# Mutational analysis of a nanobody against a Streptomyces YwqK family antitoxin

The surface that the nanobody covers is built largely from β-strands and their neighbouring loops, and it mixes acidic, basic and nonpolar side chains. It belongs to the target, a YwqK family antitoxin from a Streptomyces toxin-antitoxin system, of which the sequence here may be a single domain. All structures and binding effects are computed rather than measured, and may be mistaken.

Target sequence: MRVNQKDIHTDEDLIAHYEEDEPFTGEVVSHDKEGRMIRLATYVSGILSGPQLQWYPDGTKRSEGRAKQGVVVGEWRKWHPNGRLAEQTFYSTTGCEEGFREWDKDGTLVDEGGRAPEADPPDTPDAPIDPAGLH

Starting nanobody: QVQLQESGGGLVQAGGSLRLSCAASGSTLSILSNGWYRQAPGKQRELLASITSGGRTKYADSVKDRFTISRDNAKNTVYLQINSLKPEDTAVYYCNSGILDFTAGPSEYWGQGTQVTVSS

A model of the two together, with the target as the first chain:
């Protein structure tokens, strides 16, 4: 189920709800002033879990990663406005930063550290998200 | 909702120093990164420094030897120490936070800015 951020409220225990007091499971989307989708948050039983995404206004991905029980986990990616990969951050299962890589706008690796997995990141993001369609 | 408030700006003579502060308040949040930016009149806003939750810092080449970013996680406050100030450092200084906000998901928040004026 996908709903707008304006229709979600959070209770005293930081649990997200939609319409009724039942905890929400699904996707929550946010838009800029011009109606372009700029953020998608995924919840399970009212807690951030699963994919978390941001876009630039032109539909190019800005950030992408996952949460588990309200905590960032695994690989998180950020992109330059030109669509090239800008940053990877690798989080432990408890949300601790374990490693990172950074690229400049030309795609040159300019810094890295910690324990990053050996698998190569993509040099180019996935195709830009159509503002009318969400994956 | 999260709010960011800058403080510590003011008038200072060239060669002087200031410490800027940015305090975060509001809903429960997981701060992933903080940044300091500045904007002089008629110019574009520029990134000066950033710090991640793991303590990793970056600096613009123009300020690398003069500015230091740090944060106090217990107070949800990020600092920018700005040393050896020059008249061209005169600008409004803004803080920024990238946050996994428990109520909104991945979000970016900005402060209202603090003026720094460097006289020669």
């Amino acid at each position: 189920m996908r709903v707008n951020q304006k229709d979600i409220h959070t209770d005293e225990d930081l649990i997200a709800h939609y319409e009724e007091d039942e905890p929400f499971t699904g996707e929550v989307v946010s838009h800029d002033k011009e109606g372009r989708m700029i953020r998608l948050a995924t919840y399970v039983s009212g807690i951030l879990s699963g994919p978390q995404l941001q876009w630039y206004p032109d539909g190019t991905k800005r950030s992408e990663g996952r949460a588990k029980q309200g905590v960032v986990v695994g690989e998180w990616r950020k992109w330059h406005p030109n669509g090239r990969l800008a940053e990877q951050t690798f989080y432990s299962t408890t949300g601790c930063e374990e490693g990172f890589r950074e690229w400049d706008k030309d795609g040159t690796l300019v810094d890295e550290g910690g324990r990053a997995p050996e698998a190569d990141p993509p040099d180019t993001p996935d195709a830009p998200i159509d503002p009318a369609g969400l994956h | 909702q999260v709010q960011l408030q800058e403080s510590g700006g003011g008038l200072v003579q060239a060669g002087g120093s200031l410490r800027l502060s940015c305090a975060a308040s509001g809903s429960t949040l997981s701060i992933l990164s903080n940044g300091w930016y500045r904007q002089a009149p008629g110019k574009q806003r520029e990134l000066l420094a950033s710090i991640t939750s793991g303590g990793r810092t970056k600096y613009a080449d123009s300020v690398k030897d003069r500015f230091t970013i740090s944060r106090d996680n217990a107070k949800n406050t990020v600092y920018l120490q700005i040393n050896s100030l020059k008249p061209e450092d005169t600008a409004v200084y803004y803080c920024n936070s990238g946050i996994l906000d428990f109520t909104a998901g991945p979000s970016e928040y900005w402060g209202q800015g603090t003026q720094v004026t460097v006289s020669s």

Numbering is sequential along each chain, with no antibody scheme applied. Mutations are always in the binder, and each variant is built on and compared with the parent, the best design up to that point.

## 1. Thr28→Met + Arg56→Asn

Thr28 in CDR1 grazes the target's Leu14, while Arg56 in CDR2 forms salt bridges with its Glu87, Glu97 and Glu102 and rests against Phe100. The variant is likely a far poorer binder than the parent and is dropped. It cannot be placed reliably on the target. Short, neutral asparagine may serve the acidic patch badly, but the mutations are not separated.

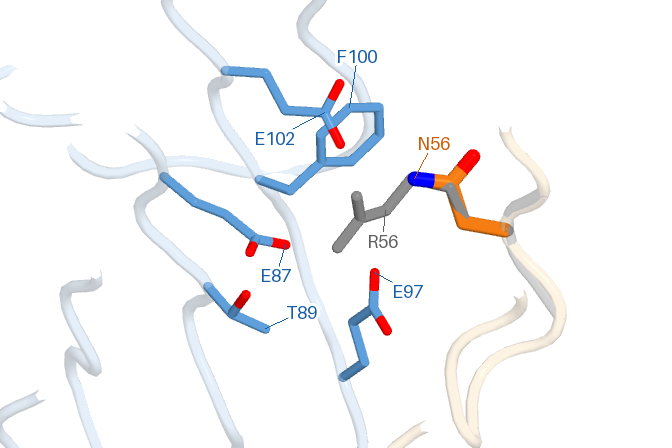
Arg56→Asn, laid onto the parent's pose, with the old side chain in gray, the new in orange and target residues including Glu87, Glu97 and Glu102 in blue. Each close-up shows one of several predicted models, with close polar atoms joined by dashes; the text goes by what most predictions agree on, which may be fewer bonds.

## 2. Pro106→Lys + Ser107→Trp

In CDR3, Pro106 lies against the target's Arg39, Gln52 and Gln54, with a backbone hydrogen bond to Gln54; Ser107 skims Arg39 and Gln54. The pair pushes predicted binding sharply downward and is discarded. No dependable complex emerges. A positive charge near Arg39 or the bulk of tryptophan could be responsible.

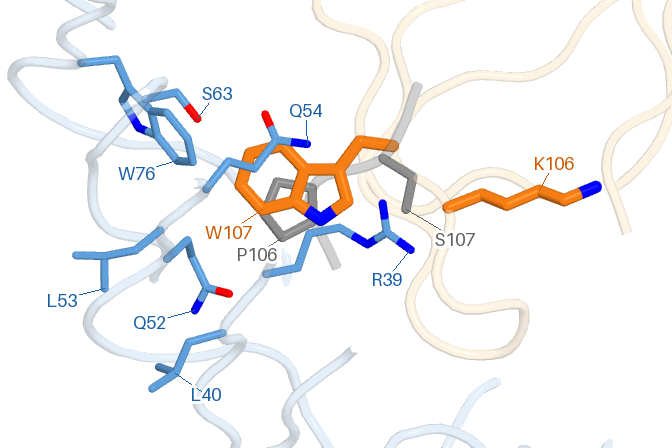
Pro106→Lys + Ser107→Trp near the target's Arg39, Gln52, Gln54 and Trp76.

## 3. Pro106→Thr

Here the proline, seated against the target's Arg39, Gln52 and Gln54, changes alone. The mutation hurts predicted binding and is not kept. Threonine contacts the target's Gln54 and Trp76 but loses Arg39, Gln52 and the backbone hydrogen bond. A small polar side chain probably fits this site less well.

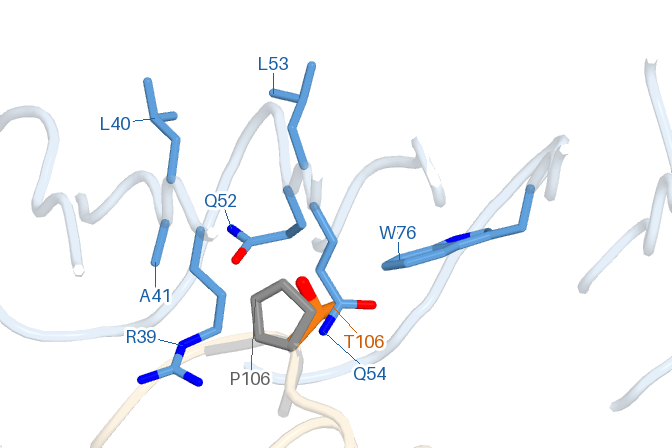
Pro106→Thr beside the target's Arg39, Gln52, Gln54 and Trp76.

## 4. Thr52→His + Gly105→Ala

Thr52 hydrogen-bonds to the target's Glu97, and Gly105 passes lightly over its Arg39, Ala41, Tyr43, Leu48 and Gln52. Predicted binding under these mutations is severely impaired, and the parent stands. The binding mode becomes uncertain. Both replacements add volume, so crowding at either site is plausible.

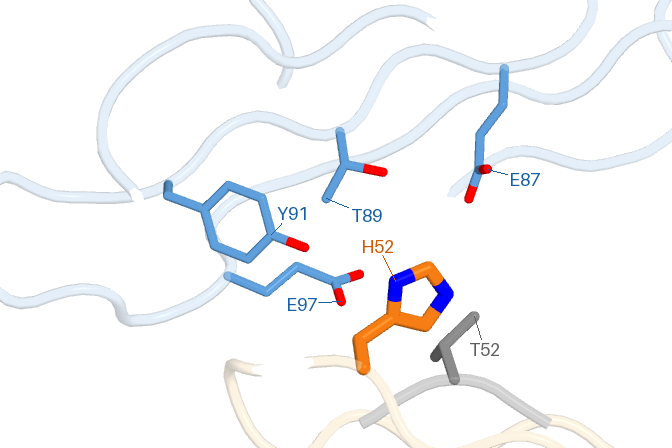
Thr52→His near the target's Glu87, Tyr91 and Glu97.

## 5. Ala104→Gln

Ala104 meets the target's Arg39 through a backbone hydrogen bond. With glutamine here, the nanobody is likely a better binder, and it becomes the parent. Gln104 lies against Arg39 in place of that bond, and the binder's Thr103 gains a backbone hydrogen bond to the target's Tyr43. The longer, neutral side chain probably covers more of the arginine without repelling it.

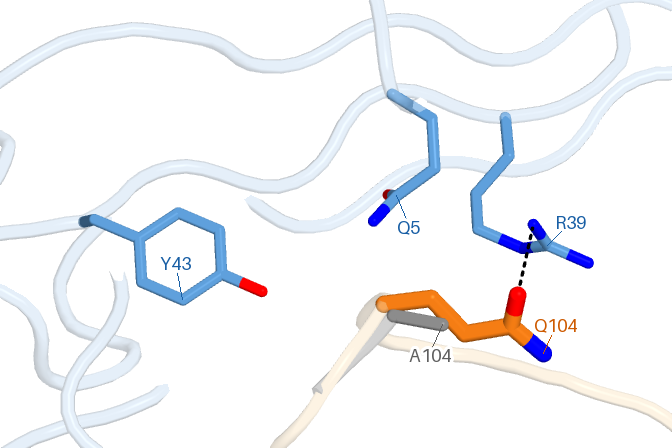
Ala104→Gln with the target's Gln5, Arg39 and Tyr43.

## 6. Gly98→Asp + Phe102→Ala

Gly98 has no lasting contact with the target, whereas Phe102 rests on its Leu14 and makes a backbone hydrogen bond to Tyr43. Together the mutations move predicted binding upward, and both are carried forward.

Asp98 forms a salt bridge with the target's Lys78, and Ala102 keeps the phenylalanine's contacts. The binder's Pro106 trades packing against the target's Arg39 for Trp76, Ser107 gains a hydrogen bond to Arg39, and Leu29 reaches Gly70. The new charge pair is an attractive explanation, although removing the ring may also help the loop settle.

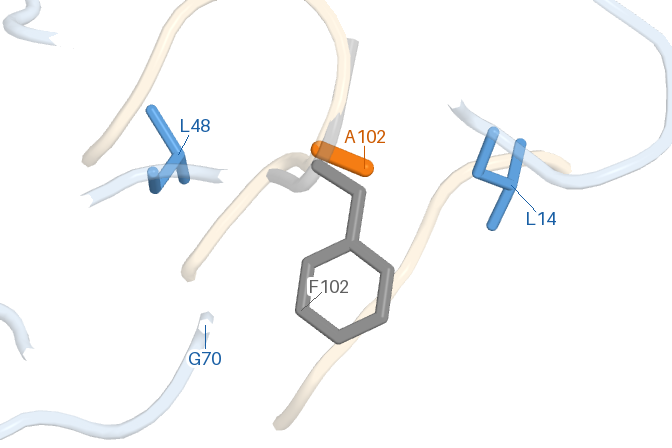
Phe102→Ala beside the target's Leu14, Leu48 and Gly70.

## 7. Arg56→His

In this parent, Arg56 pairs with the target's Glu87 and Glu97 and leans on Phe100. The change is about neutral for predicted binding, so arginine stays. Histidine gives up the salt bridges but keeps Phe100 and hydrogen-bonds to the target's Asp111, while the backbone of the binder's Ser53 bonds to Glu97. These contacts appear to compensate, suggesting that arginine itself is not essential.

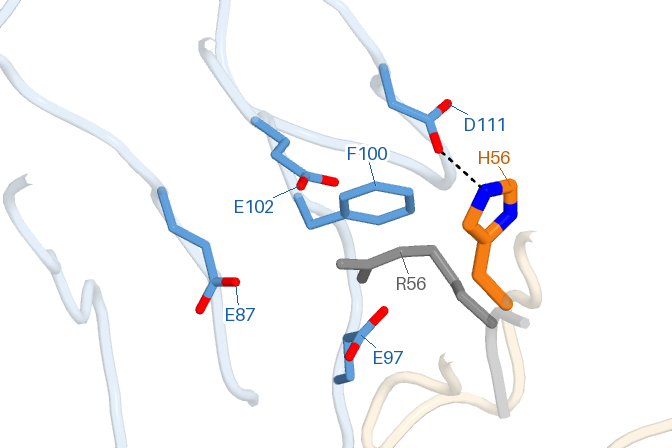
Arg56→His among the target's Glu87, Glu97, Phe100, Glu102 and Asp111.

## 8. Thr28→Ile

Thr28 now makes no persistent contact with the target. Modelled binding with isoleucine is improved, and this variant becomes the parent. Ile28 only brushes the target's Leu14, which hardly explains the gain. The effect may be indirect: the binder's Leu29 moves from the target's Gly70 to the more hydrophobic Leu48, and Gln104 gains contact with the target's Gln5.

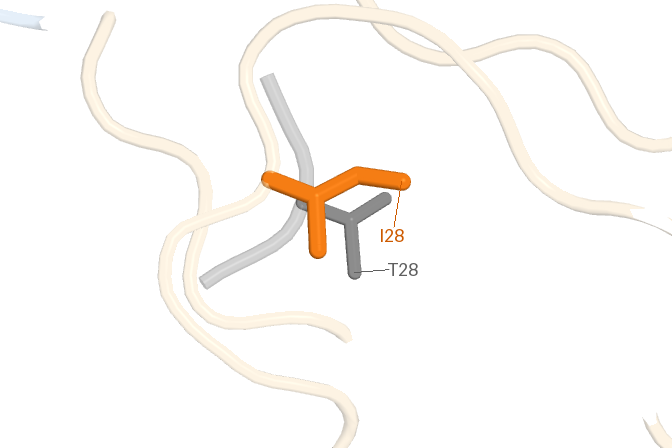
Thr28→Ile, with no target residue close enough to be drawn.

## 9. Ser107→Ala

Ser107 hydrogen-bonds to the target's Arg39. The alanine variant is likely on par with the parent, which is retained. Without the hydroxyl, only glancing contact with the target's Arg39 and Gln54 remains. The bond presumably contributes little, as is common where water can substitute.

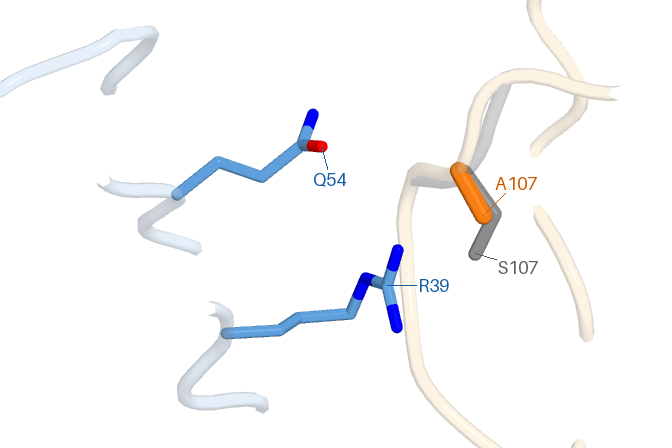
Ser107→Ala near the target's Arg39 and Gln54.

## 10. Ala102→Val + Gly105→Pro

Ala102 touches the target's Leu14 and bonds through its backbone to Tyr43; Gly105 skims Ala41, Tyr43, Leu48 and Gln52. The combination drives predicted binding steeply downward and is rejected. Valine keeps alanine's contacts, and proline presses against the target's Arg39, Leu40, Ala41, Gln52 and Gln54. However, the binder's Thr103 loses its backbone bond to the target's Gln5 and its contact with Thr10, suggesting a displaced loop.

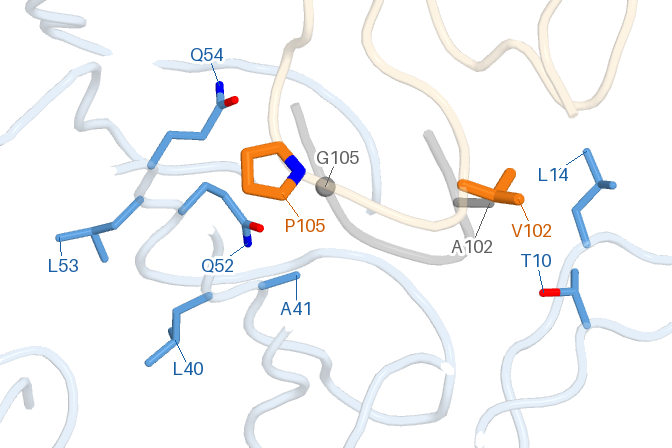
Ala102→Val + Gly105→Pro with the target's Leu14, Ala41, Gln52 and Gln54.

## 11. Glu108→Asp

Glu108 forms a salt bridge with the target's Arg62. The mutation makes little difference to predicted binding and is not adopted. Aspartate keeps the bridge, probably because the flexible arginine can accommodate a shorter partner.

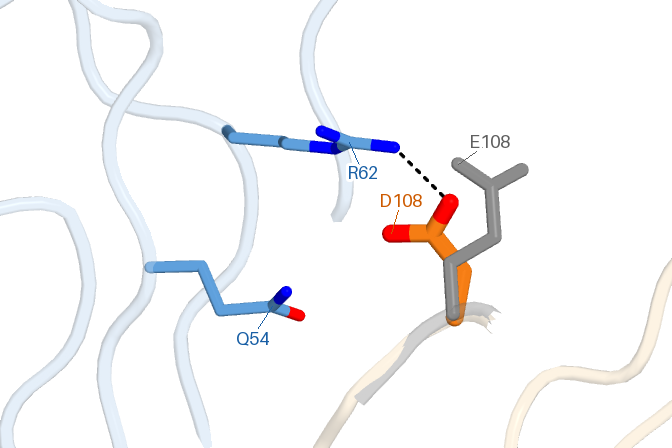
Glu108→Asp beside the target's Gln54 and Arg62.

## 12. Gly105→Ser

Gly105 lies lightly over the target's Ala41, Tyr43, Leu48 and Gln52. Computed binding with serine is impaired, so glycine remains. Serine contacts the target's Arg39, Ala41 and Gln52 more closely, but the binder's Pro106 loses a backbone hydrogen bond to Arg39, and Gln104 leaves the target's Gln5. Even a small side chain seems to unsettle its neighbours.

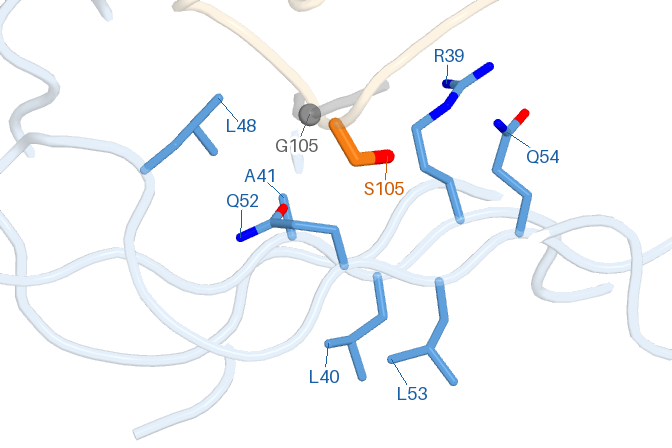
Gly105→Ser near the target's Arg39, Ala41, Leu48 and Gln52.

## 13. Gly105→Pro

The same glycine, with its faint contacts around the target's Ala41 and Gln52, now becomes proline with no accompanying mutation. This is likely a much poorer binder than the parent and is set aside.

Proline sits against the target's Arg39, Ala41, Gln52 and Gln54, while backbone bonds from the binder's Thr103 and Gln104 to the target's Gln5 and Tyr43, respectively, disappear. Proline alone thus suffices for a loss like that of variant 10. The loop probably needs glycine's small size or backbone freedom, and added packing does not compensate.

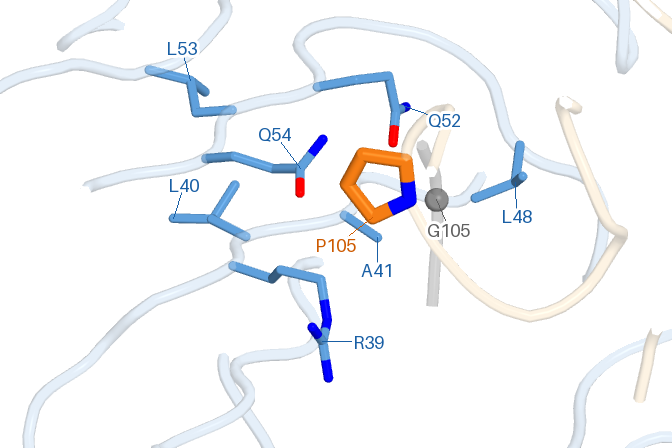
Gly105→Pro against the target's Arg39, Ala41, Gln52 and Gln54.

## 14. Ser27→Ala

Ser27 in CDR1 grazes the target's Thr10 and Leu14. The mutation leaves predicted binding about where it was, and serine is kept. Alanine settles against Leu14, but the binder's Leu100 loses the target's Val72, and Gln104 loses its links to Gln5 and Tyr43. The gains and losses may cancel.

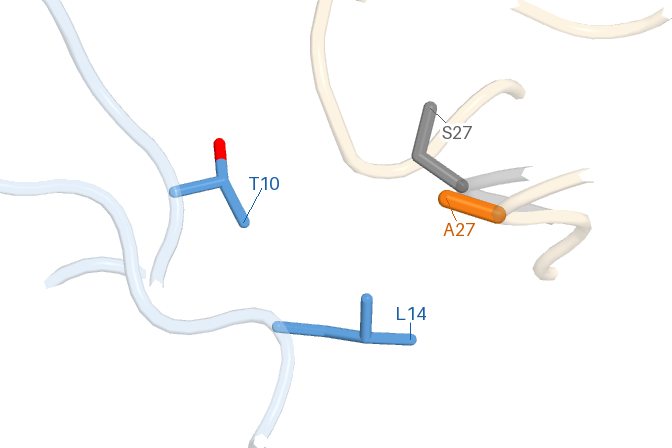
Ser27→Ala beside the target's Thr10 and Leu14.

## 15. Pro106→Ile

Pro106 now makes backbone hydrogen bonds to the target's Arg39 and Gln54 and rests against Gln52 and Trp76. The change is roughly neutral for modelled binding, and the parent is unchanged. Isoleucine keeps the Arg39 bond, loses that to Gln54, and covers the target's Gln52, Leu53, Gln54 and Trp76. Given threonine's result in an earlier parent, nonpolar bulk may matter more here than the ring.

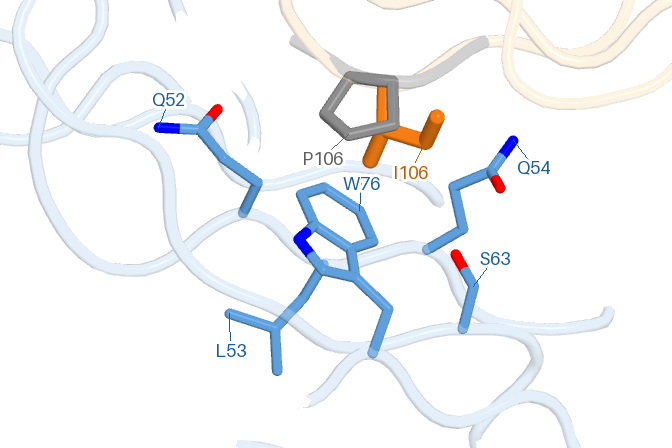
Pro106→Ile with the target's Gln52, Leu53, Gln54 and Trp76.

## 16. Thr103→Leu

Thr103 bonds to the target's Gln5 through both side chain and backbone, makes a backbone bond to Tyr43, and touches Thr10. Predicted binding with leucine is preserved, and threonine stays. Leucine loses the Gln5 bonds but keeps the Tyr43 bond and lies along the target's Ile8, His9 and Thr10. Nonpolar contact apparently replaces the polar interactions.

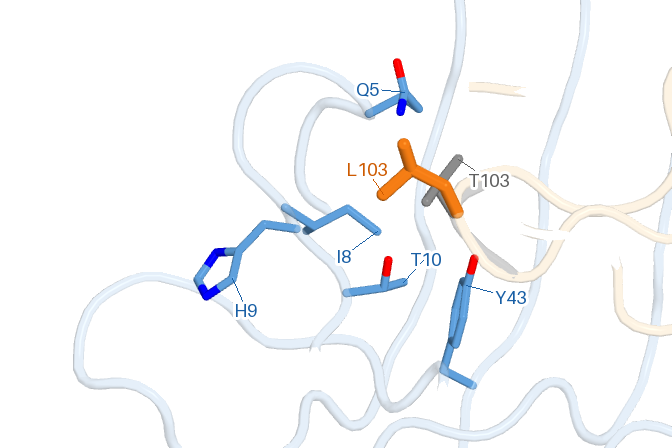
Thr103→Leu among the target's Gln5, Ile8, His9, Thr10 and Tyr43.

## 17. Leu29→Phe + Glu108→Ser

Leu29 rests on the target's Leu14 and Leu48, and Glu108 pairs with its Arg62. The variant is likely a poorer binder than the parent and is not kept. Phenylalanine leaves Leu14 and lies against the target's Ile47, Leu48 and Gly70, while serine cannot form the salt bridge. Either the shifted packing or the missing charge could account for the decline.

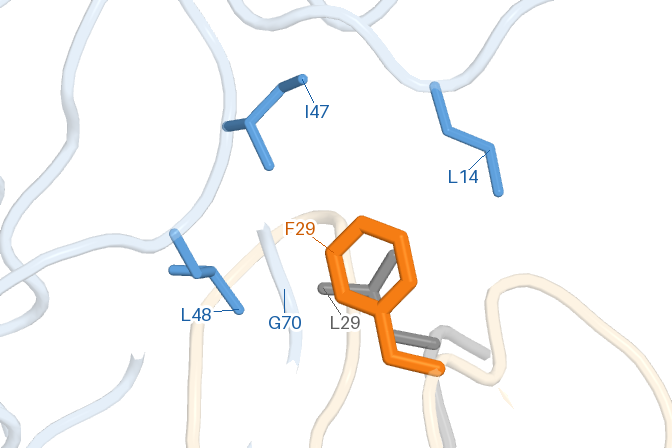
Leu29→Phe near the target's Leu14, Ile47, Leu48 and Gly70.

## 18. Ser27→Arg + Asp101→Ala

Ser27 brushes the target's Thr10 and Leu14, and Asp101 its Tyr43 and Leu48. The pair lowers predicted binding and is dropped. Arginine lies against Thr10 and Leu14 and hydrogen-bonds to the target's Thr10 and Asp11 backbone, while alanine retains a faint contact with Leu48. These contacts do not explain the loss; Asp101 might help shape CDR3, but it is not tested alone.

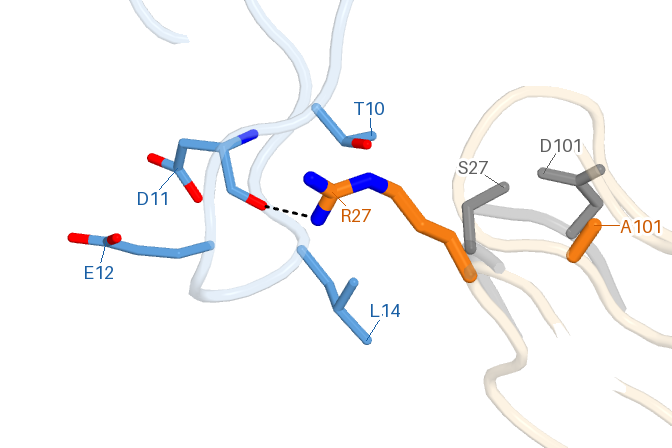
Ser27→Arg + Asp101→Ala with the target's Thr10, Asp11, Glu12 and Leu14.

## The final design and what the target favors

The best design is variant 8, carrying Thr28→Ile + Gly98→Asp + Phe102→Ala + Ala104→Gln. It is predicted to bind far better than the starting nanobody, and its interface is modelled with confidence.

Final nanobody: QVQLQESGGGLVQAGGSLRLSCAASGSILSILSNGWYRQAPGKQRELLASITSGGRTKYADSVKDRFTISRDNAKNTVYLQINSLKPEDTAVYYCNSDILDATQGPSEYWGQGTQVTVSS

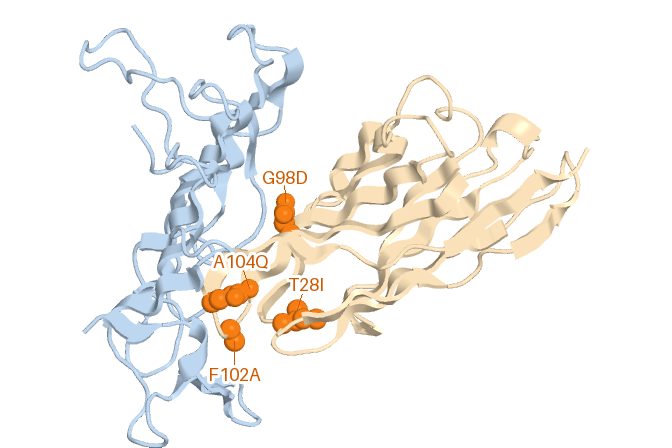
The final complex, with the target in pale blue, the binder in pale orange and side chains that differ from the start as orange spheres.

The predictions favor a CDR3 whose backbone hydrogen-bonds to the target's Gln5, Arg39, Tyr43 and Gln54. Within that loop they favor glutamine at 104 against Arg39, glycine at 105, and proline or isoleucine at 106 against Gln52 and Trp76. Alanine suffices at 102, while 103 accepts threonine or leucine and 107 serine or alanine.

Around this core, the favored design sets acidic residues at 98 and 108 opposite the target's Lys78 and Arg62. In CDR2, Thr52, Lys58 and arginine or histidine at 56 face the target's acidic patch around Phe100. The binder's Leu29, Leu32 and Leu100 cover the nonpolar surface of the target's Leu14, Leu48 and Val72, with isoleucine at 28 apparently helping indirectly.

The predictions argue most clearly against replacing Gly105, especially with proline, and against threonine at 106. Other unfavorable mutations, including asparagine at 56, tryptophan at 107 and serine at 108, appear only in pairs and remain suspect individually. On this surface, added contact is not favored when it costs CDR3 its fit along the target.